The target is the DED domain of the CASP8 and FADD-like apoptosis regulator from Pongo abelii.

Target sequence: DYRVLMAEIGEDLDKSDVSSLIFLMKDYMGRGKISKEKSFLDLVVELEKLNLVAPDQLDLLEKCLKNIHRIDLKTKIQK

Starting antibody Fv, with each chain numbered sequentially: VH: QITLKESGPTLVKPTQTLTLTCTFSGFSLSPGNGSISWIRQPPGKALEWLASINHKDRKLYNPSLKSRLTVTKDTSKNQVVLTMTNMDPVDTATYYCAREMLIGFDYWGQGTLVTVSS VL: DIQMTQSPSSLSTSVGDRVTITCRASQDIRNELAWYQQKPGKAPKLLIYDASKLLSGVASRFSGSGSGTDFTFTISSLQPEDVATYFCQQQLDYPLTFGQGTKLEIK

The two are predicted to dock like this:
């Protein structure tokens, strides 16, 4: 289940991870504004609004998780 | 201005341990500033990724060499250190450190040639 | 591990000519491929990421295309300063892997 997967990933990420993901996502979001205090799930909602993340479109999230060296979470998405 | 520089021995005997230091400036390892990777290039051959380390001390190693590699960092000195054990003549290569960003390896050191011979 | 195979291994051509270099991945890597330029005695320089996106400051004569397993790097009009070896690199999975390179020379 997509929503359960996002929640599980969010629980496994600390604030530093979320900050890294927000910063990295800016390369793909253009000049859009993202609050530095957003949770992972809030970030997912913003990315869904921009059509960058969807149940069948997770490649950007995979790239970012790989880049912060969370290969375990990248692999979890690929399943 | 972002720079990286490799330092360490240029000649190593077979079975010895190689220790290389990457000193970088113009950025710090922090969220969103990527990681530091070690990459080598044997003369006339393809580049080979060895290891990466990020600000959270998360380390990744090339599985083919994992038992021989250790990467560590000293954030206060902006240094990353690669240790590679049991060197062999086939390990002769130019060793680079580079910054790994989402887009790729955007800044590289000049490289240091390490020759492994008796 | 994902293997990257480049062709040709070397190429000699004239200033002004169109240059095409190909790169094949051993499995689907989507668009997660970068191209580097390496001049003799120097470190590689990143030119293209995500298969087709030019880094800021890279000349517009350079381009990349492809997805999946087959990728192409093009120099639309070769300049003398483009003499170098060019490498592709997949960014999908660790270990990150590089093509063996294409050495480009001017006749």
């Amino acid at each position: 289940d997509y929503r359960v997967l996002m929640a599980e990933i969010g629980e496994d990420l600390d604030k530093s991870d979320v900050s890294s993901l927000i910063f990295l996502m800016k390369d793909y979001m253009g000049r859009g504004k993202i609050s530095k205090e957003k949770s992972f799930l809030d970030l997912v909602v913003e990315l869904e609004k921009l059509n960058l993340v969807a149940p069948d479109q997770l490649d950007l999230l995979e790239k970012c998780l790989k880049n912060i060296h969370r290969i375990d979470l990248k692999t979890k998405i690929q399943k | 201005q972002i720079t990286l520089k490799e330092s360490g021995p240029t000649l190593v005997k077979p079975t010895q341990t190689l220790t290389l230091t990457c000193t970088f400036s113009g950025f710090s390892l922090s969220p969103g500033n990527g990681s530091i990777s070690w990459i080598r290039q044997p003369p006339g051959k393809a580049l080979e990724w060895l290891a990466s380390i990020n600000h959270k001390d998360r380390k990744l190693y090339n599985p083919s060499l994992k038992s021989r590699l250790t990467v560590t960092k000293d954030t206060s000195k902006n240094q990353v250190v690669l240790t590679m054990t049991n060197m062999d003549p086939v390990d002769t290569a130019t060793y680079y450190c580079a910054r790994e960003m989402l887009i790729g390896f955007d800044y590289w050191g000049q490289g240091t040639l390490v020759t492994v011979s008796s | 591990d994902i293997q990257m195979t480049q062709s040709p291994s070397s190429l000699s051509t004239s200033v002004g000519d169109r240059v095409t270099i190909t790169c094949r991945a051993s499995q689907d890597i989507r668009n997660e491929l970068a191209w580097y330029q390496q001049k003799p005695g120097k470190a590689p320089k990143l030119l293209i990421y995500d298969a087709s996106k030019l880094l800021s400051g890279v000349a517009s004569r350079f381009s990349g295309s492809g997805s999946g397993t087959d990728f192409t790097f093009t120099i639309s009009s070769l300049q003398p300063e483009d003499v170098a070896t060019y490498f592709c690199q997949q960014q999908l999975d660790y270990p990150l892997t590089f093509g063996q390179g294409t050495k480009l020379e001017i006749k």

All structures here are computed, and every verdict on binding is a prediction drawn from a modelled interface, not a measurement.

The first mutant, heavy L102N + light E32K, comes out far behind the starting design in the prediction. Originally, heavy L102 rests against target L24, K63 and N67, and light E32 lies against target K63. Asparagine puts a polar group in place of a hydrophobic one, and lysine brings positive charge toward another lysine. Either could be harmful, but the mutant cannot be placed reliably on the target, so its contacts are unknown. The starting design remains the reference, the best design so far and the parent of the next mutant.

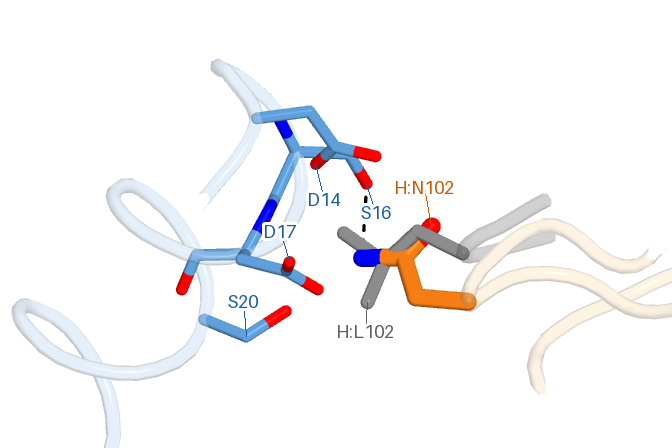
Heavy L102N, with the old binder overlaid on the new pose, shows the old side chain in gray, the new in orange, and target D14, S16, D17 and S20 in blue. Dashes in these pictures mark polar contacts in a single prediction; only those that persist from model to model count as bonds in the text.

Light D50Q + Y94L scores level with the reference and is not kept. The glutamine gives up a salt bridge to target K63, while the leucine retains the tyrosine's contact with target I71 but loses K66. New salt bridges, including light E32 to target K63 and heavy E100 to target K66, may compensate.

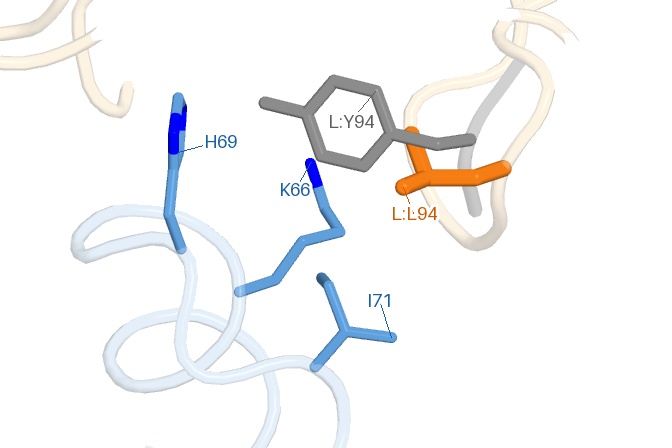
Light Y94L is shown with target K66, H69 and I71.

With heavy P31L + heavy I53T + light Y94T, the modelled interaction is essentially unchanged. Heavy L31 settles against target S16, and heavy 53 still only grazes target H69. The short threonine at light 94 loses the ring's packing on target K66 and I71, perhaps offset by a new salt bridge from heavy E100 to that lysine. The reference stands.

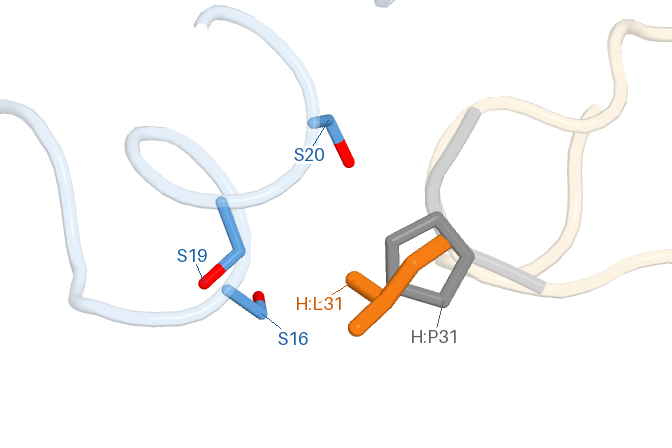
Heavy P31L is shown beside target S16, S19 and S20.

Light L96E comes out ahead in the prediction and becomes the reference. The leucine, in CDR-L3, has no lasting contact with the target, whereas the glutamate lies against target K66 and forms a salt bridge with it. Heavy E100 also pairs with this lysine, and the backbone of heavy G32 gains a hydrogen bond to target S20. The gain belongs to this mutation, though it may arise partly through these adjustments elsewhere.

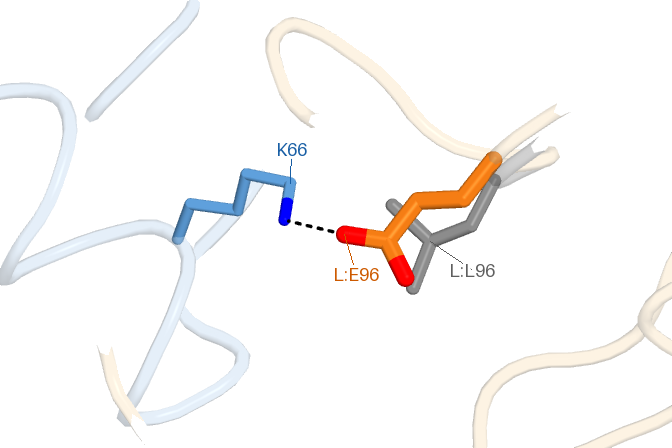
Light L96E is shown with target K66.

Heavy N33G + light N31D is neither favored nor disfavored by the calculation, and is set aside. Heavy 33 makes no sustained contact in either form. Light N31 only brushes target K63, and the aspartate does not engage it. An acid near a lysine does not necessarily make a salt bridge.

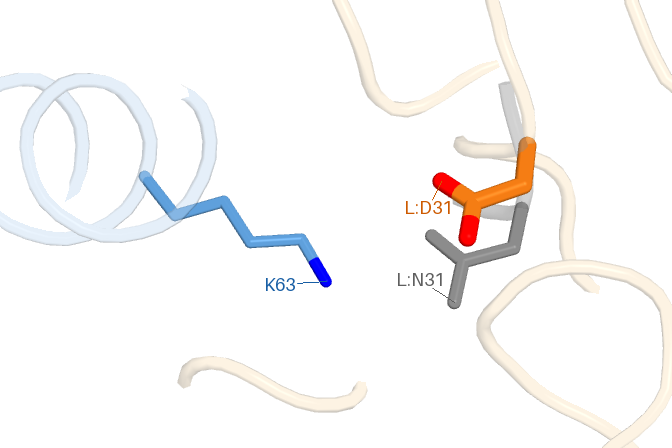
Light N31D is shown with target K63.

For heavy M101T + L102Y, the modelled interaction gets weaker, and the reference is retained. In CDR-H3, heavy 101 stays at the edge of target N67. Heavy L102 fits against target K63, C64 and N67, but the tyrosine only skims target Y28 and N67. A bulky ring may suit this surface less well than leucine, although the paired mutation and lost hydrogen bonds to target S16 and S20 could contribute.

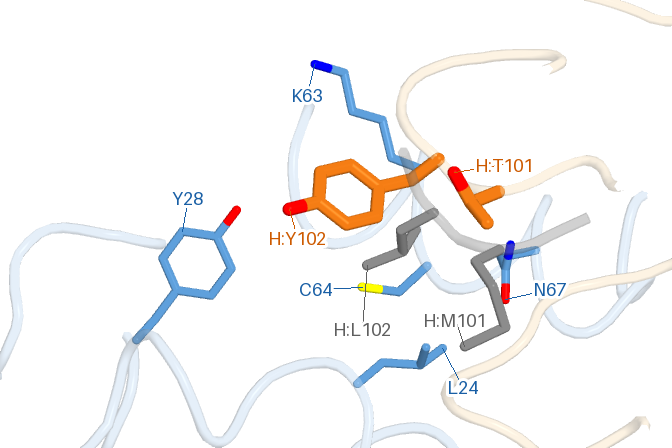
Heavy M101T + L102Y is shown with target L24, Y28, K63, C64 and N67.

Heavy I53N + N54Q ties with the reference and is not adopted. In CDR-H2, heavy 53 remains marginal to target H69. The longer amide at heavy 54 loses a hydrogen bond to the backbone of target I68 and instead rests against I68 and H69. New packing of heavy M101 on target F23 and L24 may help balance the exchange.

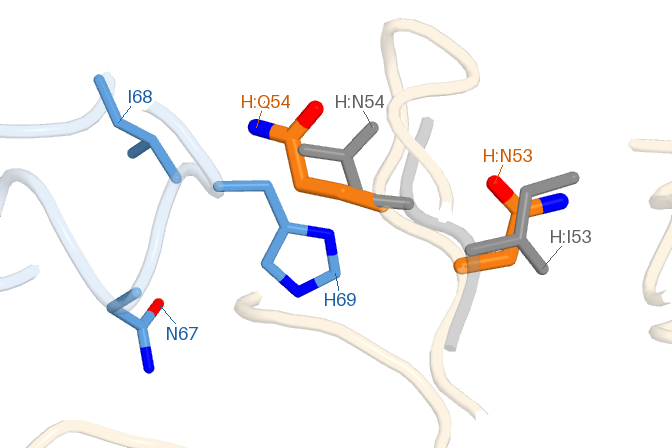
Heavy I53N + N54Q is shown near target N67, I68 and H69.

Heavy G32L + heavy M101Q + light D93Q leaves the prediction about where it was. Heavy 32 trades its backbone hydrogen bond to target S20 for hydrophobic contact with target F23, and heavy 101 still hardly reaches target N67. Neutral light Q93 loses the salt bridge to target K74. Gains and losses may cancel, and none of these mutations is kept.

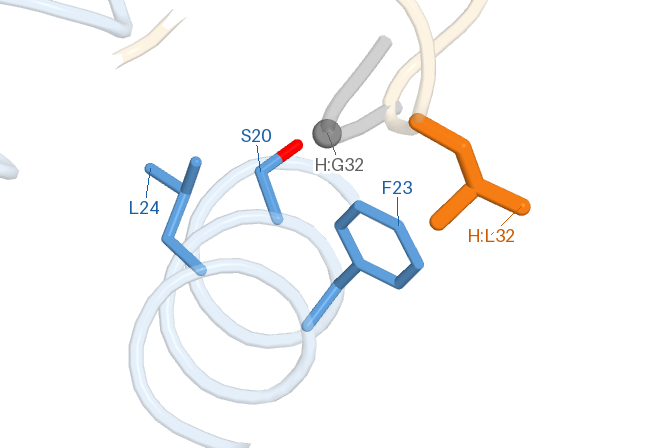
Heavy G32L is shown with target S20, F23 and L24.

Heavy S35T + heavy H55L + light E96D scores alongside the reference without replacing it. The threonine gains packing against target N67 and H69, while the leucine cannot make the histidine's hydrogen bond to target S16. Light D96 loses packing on target K66 but preserves the salt bridge, so the shorter acid also reaches this lysine in the model.

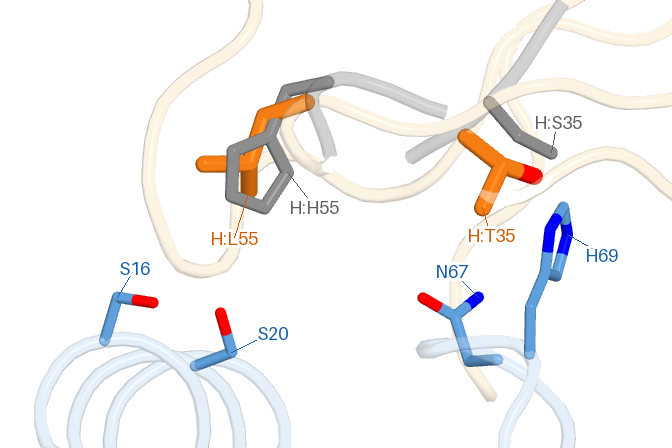
Heavy S35T + H55L is shown with target S16, S20, N67 and H69.

Heavy S30T + light N31D + light L92Y comes out even in the prediction and is left behind. Neither heavy T30 nor light D31 holds a target contact. Light Y92 keeps the backbone hydrogen bond to target K74 and adds a hydrogen bond to target Q78, but the heavy chain loses contacts with target S16, S20 and I71.

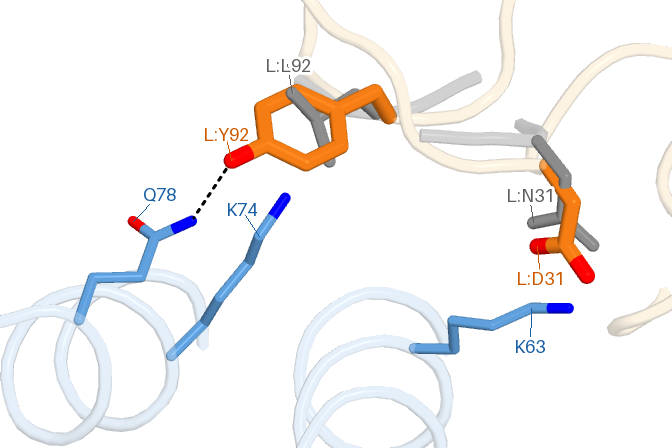
Light N31D + L92Y is shown with target K63, K74 and Q78.

Heavy L60V makes no appreciable difference to the modelled interaction, so the reference keeps leucine. That side chain spans target H69 and I71, whereas the shorter valine reaches only H69. Heavy K56 meanwhile gains a hydrogen bond to target S16 and a salt bridge to target D17, which may cover the loss.

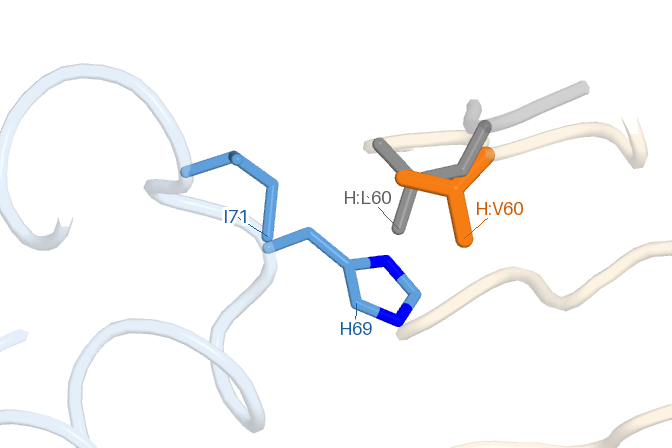
Heavy L60V is shown beside target H69 and I71.

Light L55A + E96L scores about the same as the reference, which retains light E96. Light 55 has no stable target contact before or after. Restoring leucine at light 96 removes its salt bridge to target K66, and the one from heavy E100 goes too. The contacts do not explain why this costs so little, and the result cautions against calling the glutamate essential.

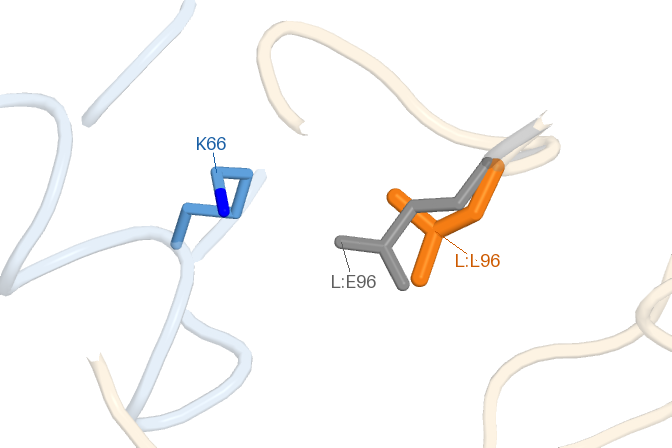
Light E96L is shown with target K66.

Light L92Y on its own draws level in the calculation and is not retained. Its backbone still bonds to target K74, and the hydrogen bond to target Q78 appears again. A new polar contact may yield little when both partners could otherwise bond to water.

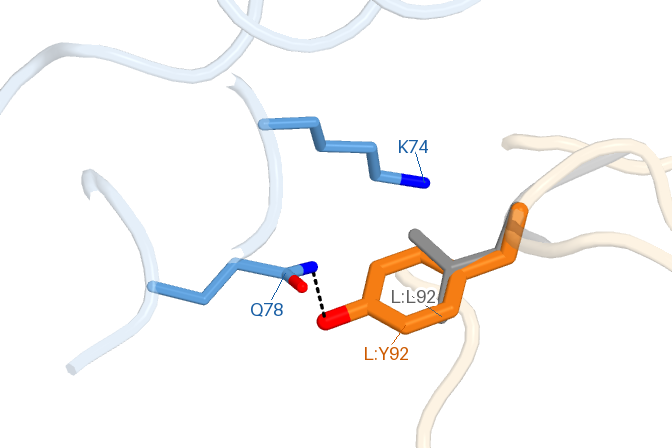
Light L92Y is shown with target K74 and Q78.

With heavy N54D, the predicted interaction holds steady, as does the reference. Aspartate lacks the amide's hydrogen bond donor, and it loses both the bond to the backbone of target I68 and close contact with target H69. New bonds from heavy K56 to target S16 and D17, and from the heavy E100 backbone to target N67, may make up the difference.

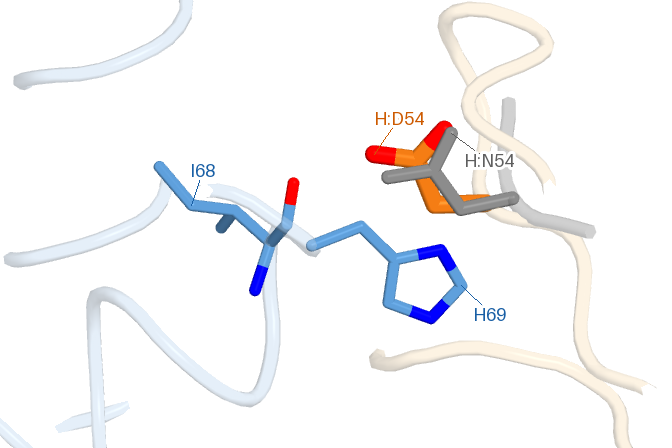
Heavy N54D is shown beside target I68 and H69.

Heavy P31H scores on a par with the reference and is dropped. Packing at this CDR-H1 position shifts from target S20 to S16, and neighboring heavy G32 loses its backbone bond to target S20. This loop appears able to exchange contacts at little predicted cost.

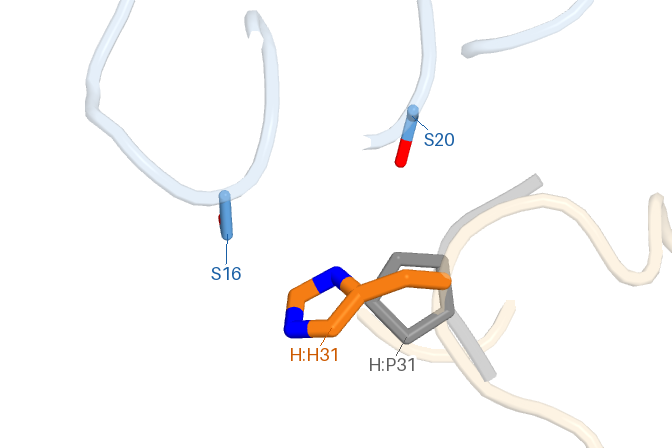
Heavy P31H is shown with target S16 and S20.

Heavy N54D + H55A + L60V is favored by the calculation and becomes the reference. Heavy D54 lies against target I68 and H69 without the asparagine's hydrogen bond, heavy A55 gives up the bond to target S16, and heavy V60 keeps target H69 but loses I71. Around them, heavy S52 gains a hydrogen bond to target H69 as heavy R58 loses one, and heavy K56 engages target S16 and D17.

Heavy N54D and L60V are each neutral alone, which suggests that either heavy H55A or the combination matters. The alanine may let CDR-H2 settle differently, but it is not tested alone. The heavy K56 contacts are an insufficient explanation, since neutral mutants also make them.

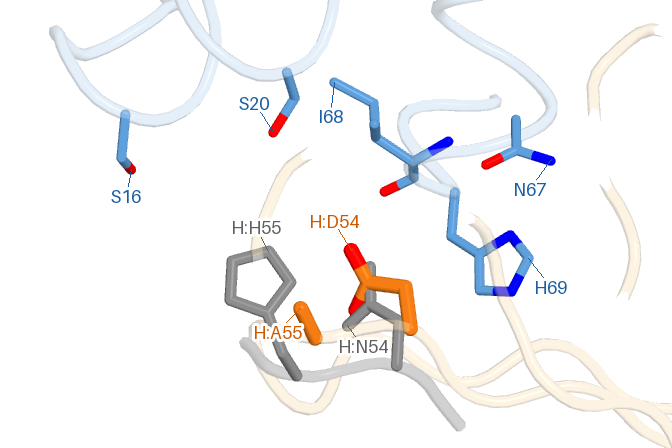
Heavy N54D + H55A is shown with target S16, S20, N67, I68 and H69.

Heavy G32M + I53S scores slightly above the reference and takes its place. The methionine loses the glycine's backbone bond to target S20 and finds no steady partner, while the serine, like the isoleucine, scarcely meets target H69. The small gain may be indirect: heavy R58 shifts its packing from target H69 to I68 and recovers its backbone hydrogen bond to H69. Neither mutation can be credited separately.

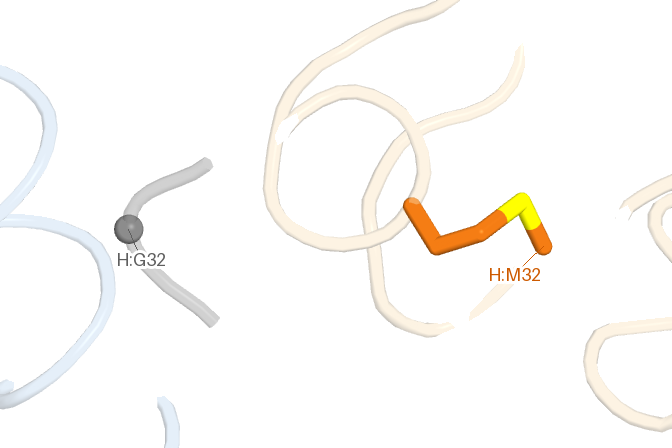
Heavy G32M is shown with the old binder overlaid on the new pose and no target residue near enough to draw.

Heavy E100H + light R30Y leaves the modelled interaction about as strong as before and is not carried forward. The histidine keeps the backbone bond to target N67 but loses the salt bridge to target K66, and the tyrosine loses the arginine's pairing with target E62. Light Y94 gains a hydrogen bond to the backbone of target K66, though the contacts do not fully explain this tolerance.

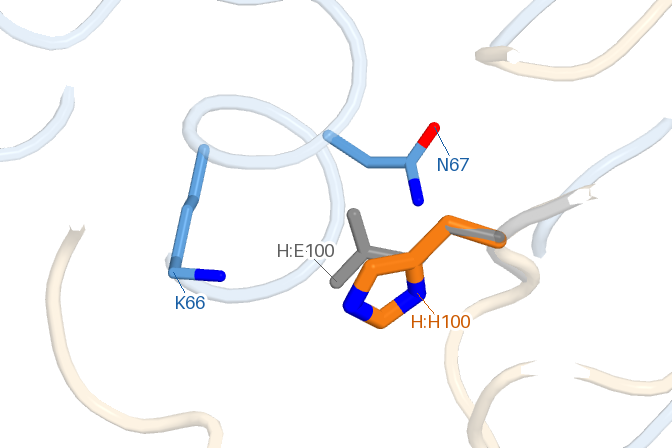
Heavy E100H is shown with target K66 and N67.

Light R30K comes out neither ahead nor behind in the prediction, and arginine stays. The salt bridge from this CDR-L1 position moves from target E62 to D59, suggesting that either acid can partner a positive side chain here.

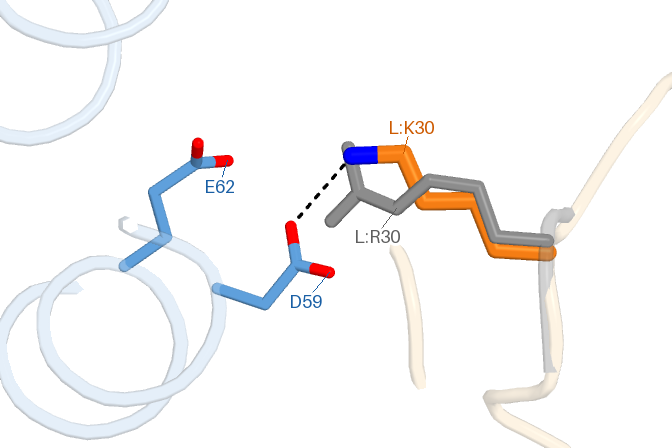
Light R30K is shown with target D59 and E62.

The best design overall carries heavy G32M + I53S + N54D + H55A + L60V together with light L96E. It comes out far ahead of the starting design in the prediction, and its interface is modelled with confidence.

Final sequence: VH: QITLKESGPTLVKPTQTLTLTCTFSGFSLSPMNGSISWIRQPPGKALEWLASSDAKDRKVYNPSLKSRLTVTKDTSKNQVVLTMTNMDPVDTATYYCAREMLIGFDYWGQGTLVTVSS VL: DIQMTQSPSSLSTSVGDRVTITCRASQDIRNELAWYQQKPGKAPKLLIYDASKLLSGVASRFSGSGSGTDFTFTISSLQPEDVATYFCQQQLDYPETFGQGTKLEIK

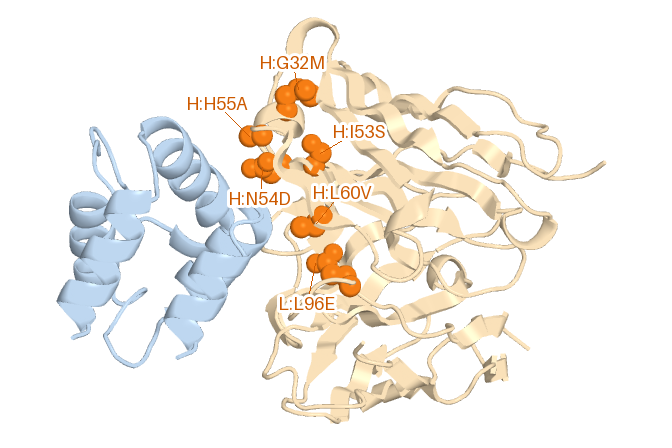
The whole final complex is shown with the target in pale blue, the binder in pale orange, and side chains that differ from the start as orange spheres.

The predictions favor a binder that combines hydrophobic packing with acids facing the target's lysines. Heavy M101, L102 and I103 cover the helical surface around target F23, L24, Y28 and C64, with light Y49 also against Y28. Light E32 and D50 pair with target K63, light E96 and heavy E100 with target K66, and light D93 with target K74. An acid at light 96 is the only single mutation to give a predicted gain, although its reversal alongside light L55A is tolerated, as is the loss of several other salt bridges. Light 91 and 92 bond through their backbones, and light Y94 adds aromatic packing that appears replaceable.

Around target I68 and H69, the calculation favors a CDR-H2 with compact side chains at heavy 52 to 55 and 60, taken as a set, while positively charged heavy K56 and R58 reach the acidic patch of target D14 and D17. Extra contacts from heavy 31 or light 92 bring no evident predicted benefit. The changes to avoid are asparagine or tyrosine in place of heavy L102 and a positive charge at light 32, with the caution that each is disfavored only as part of a double mutant.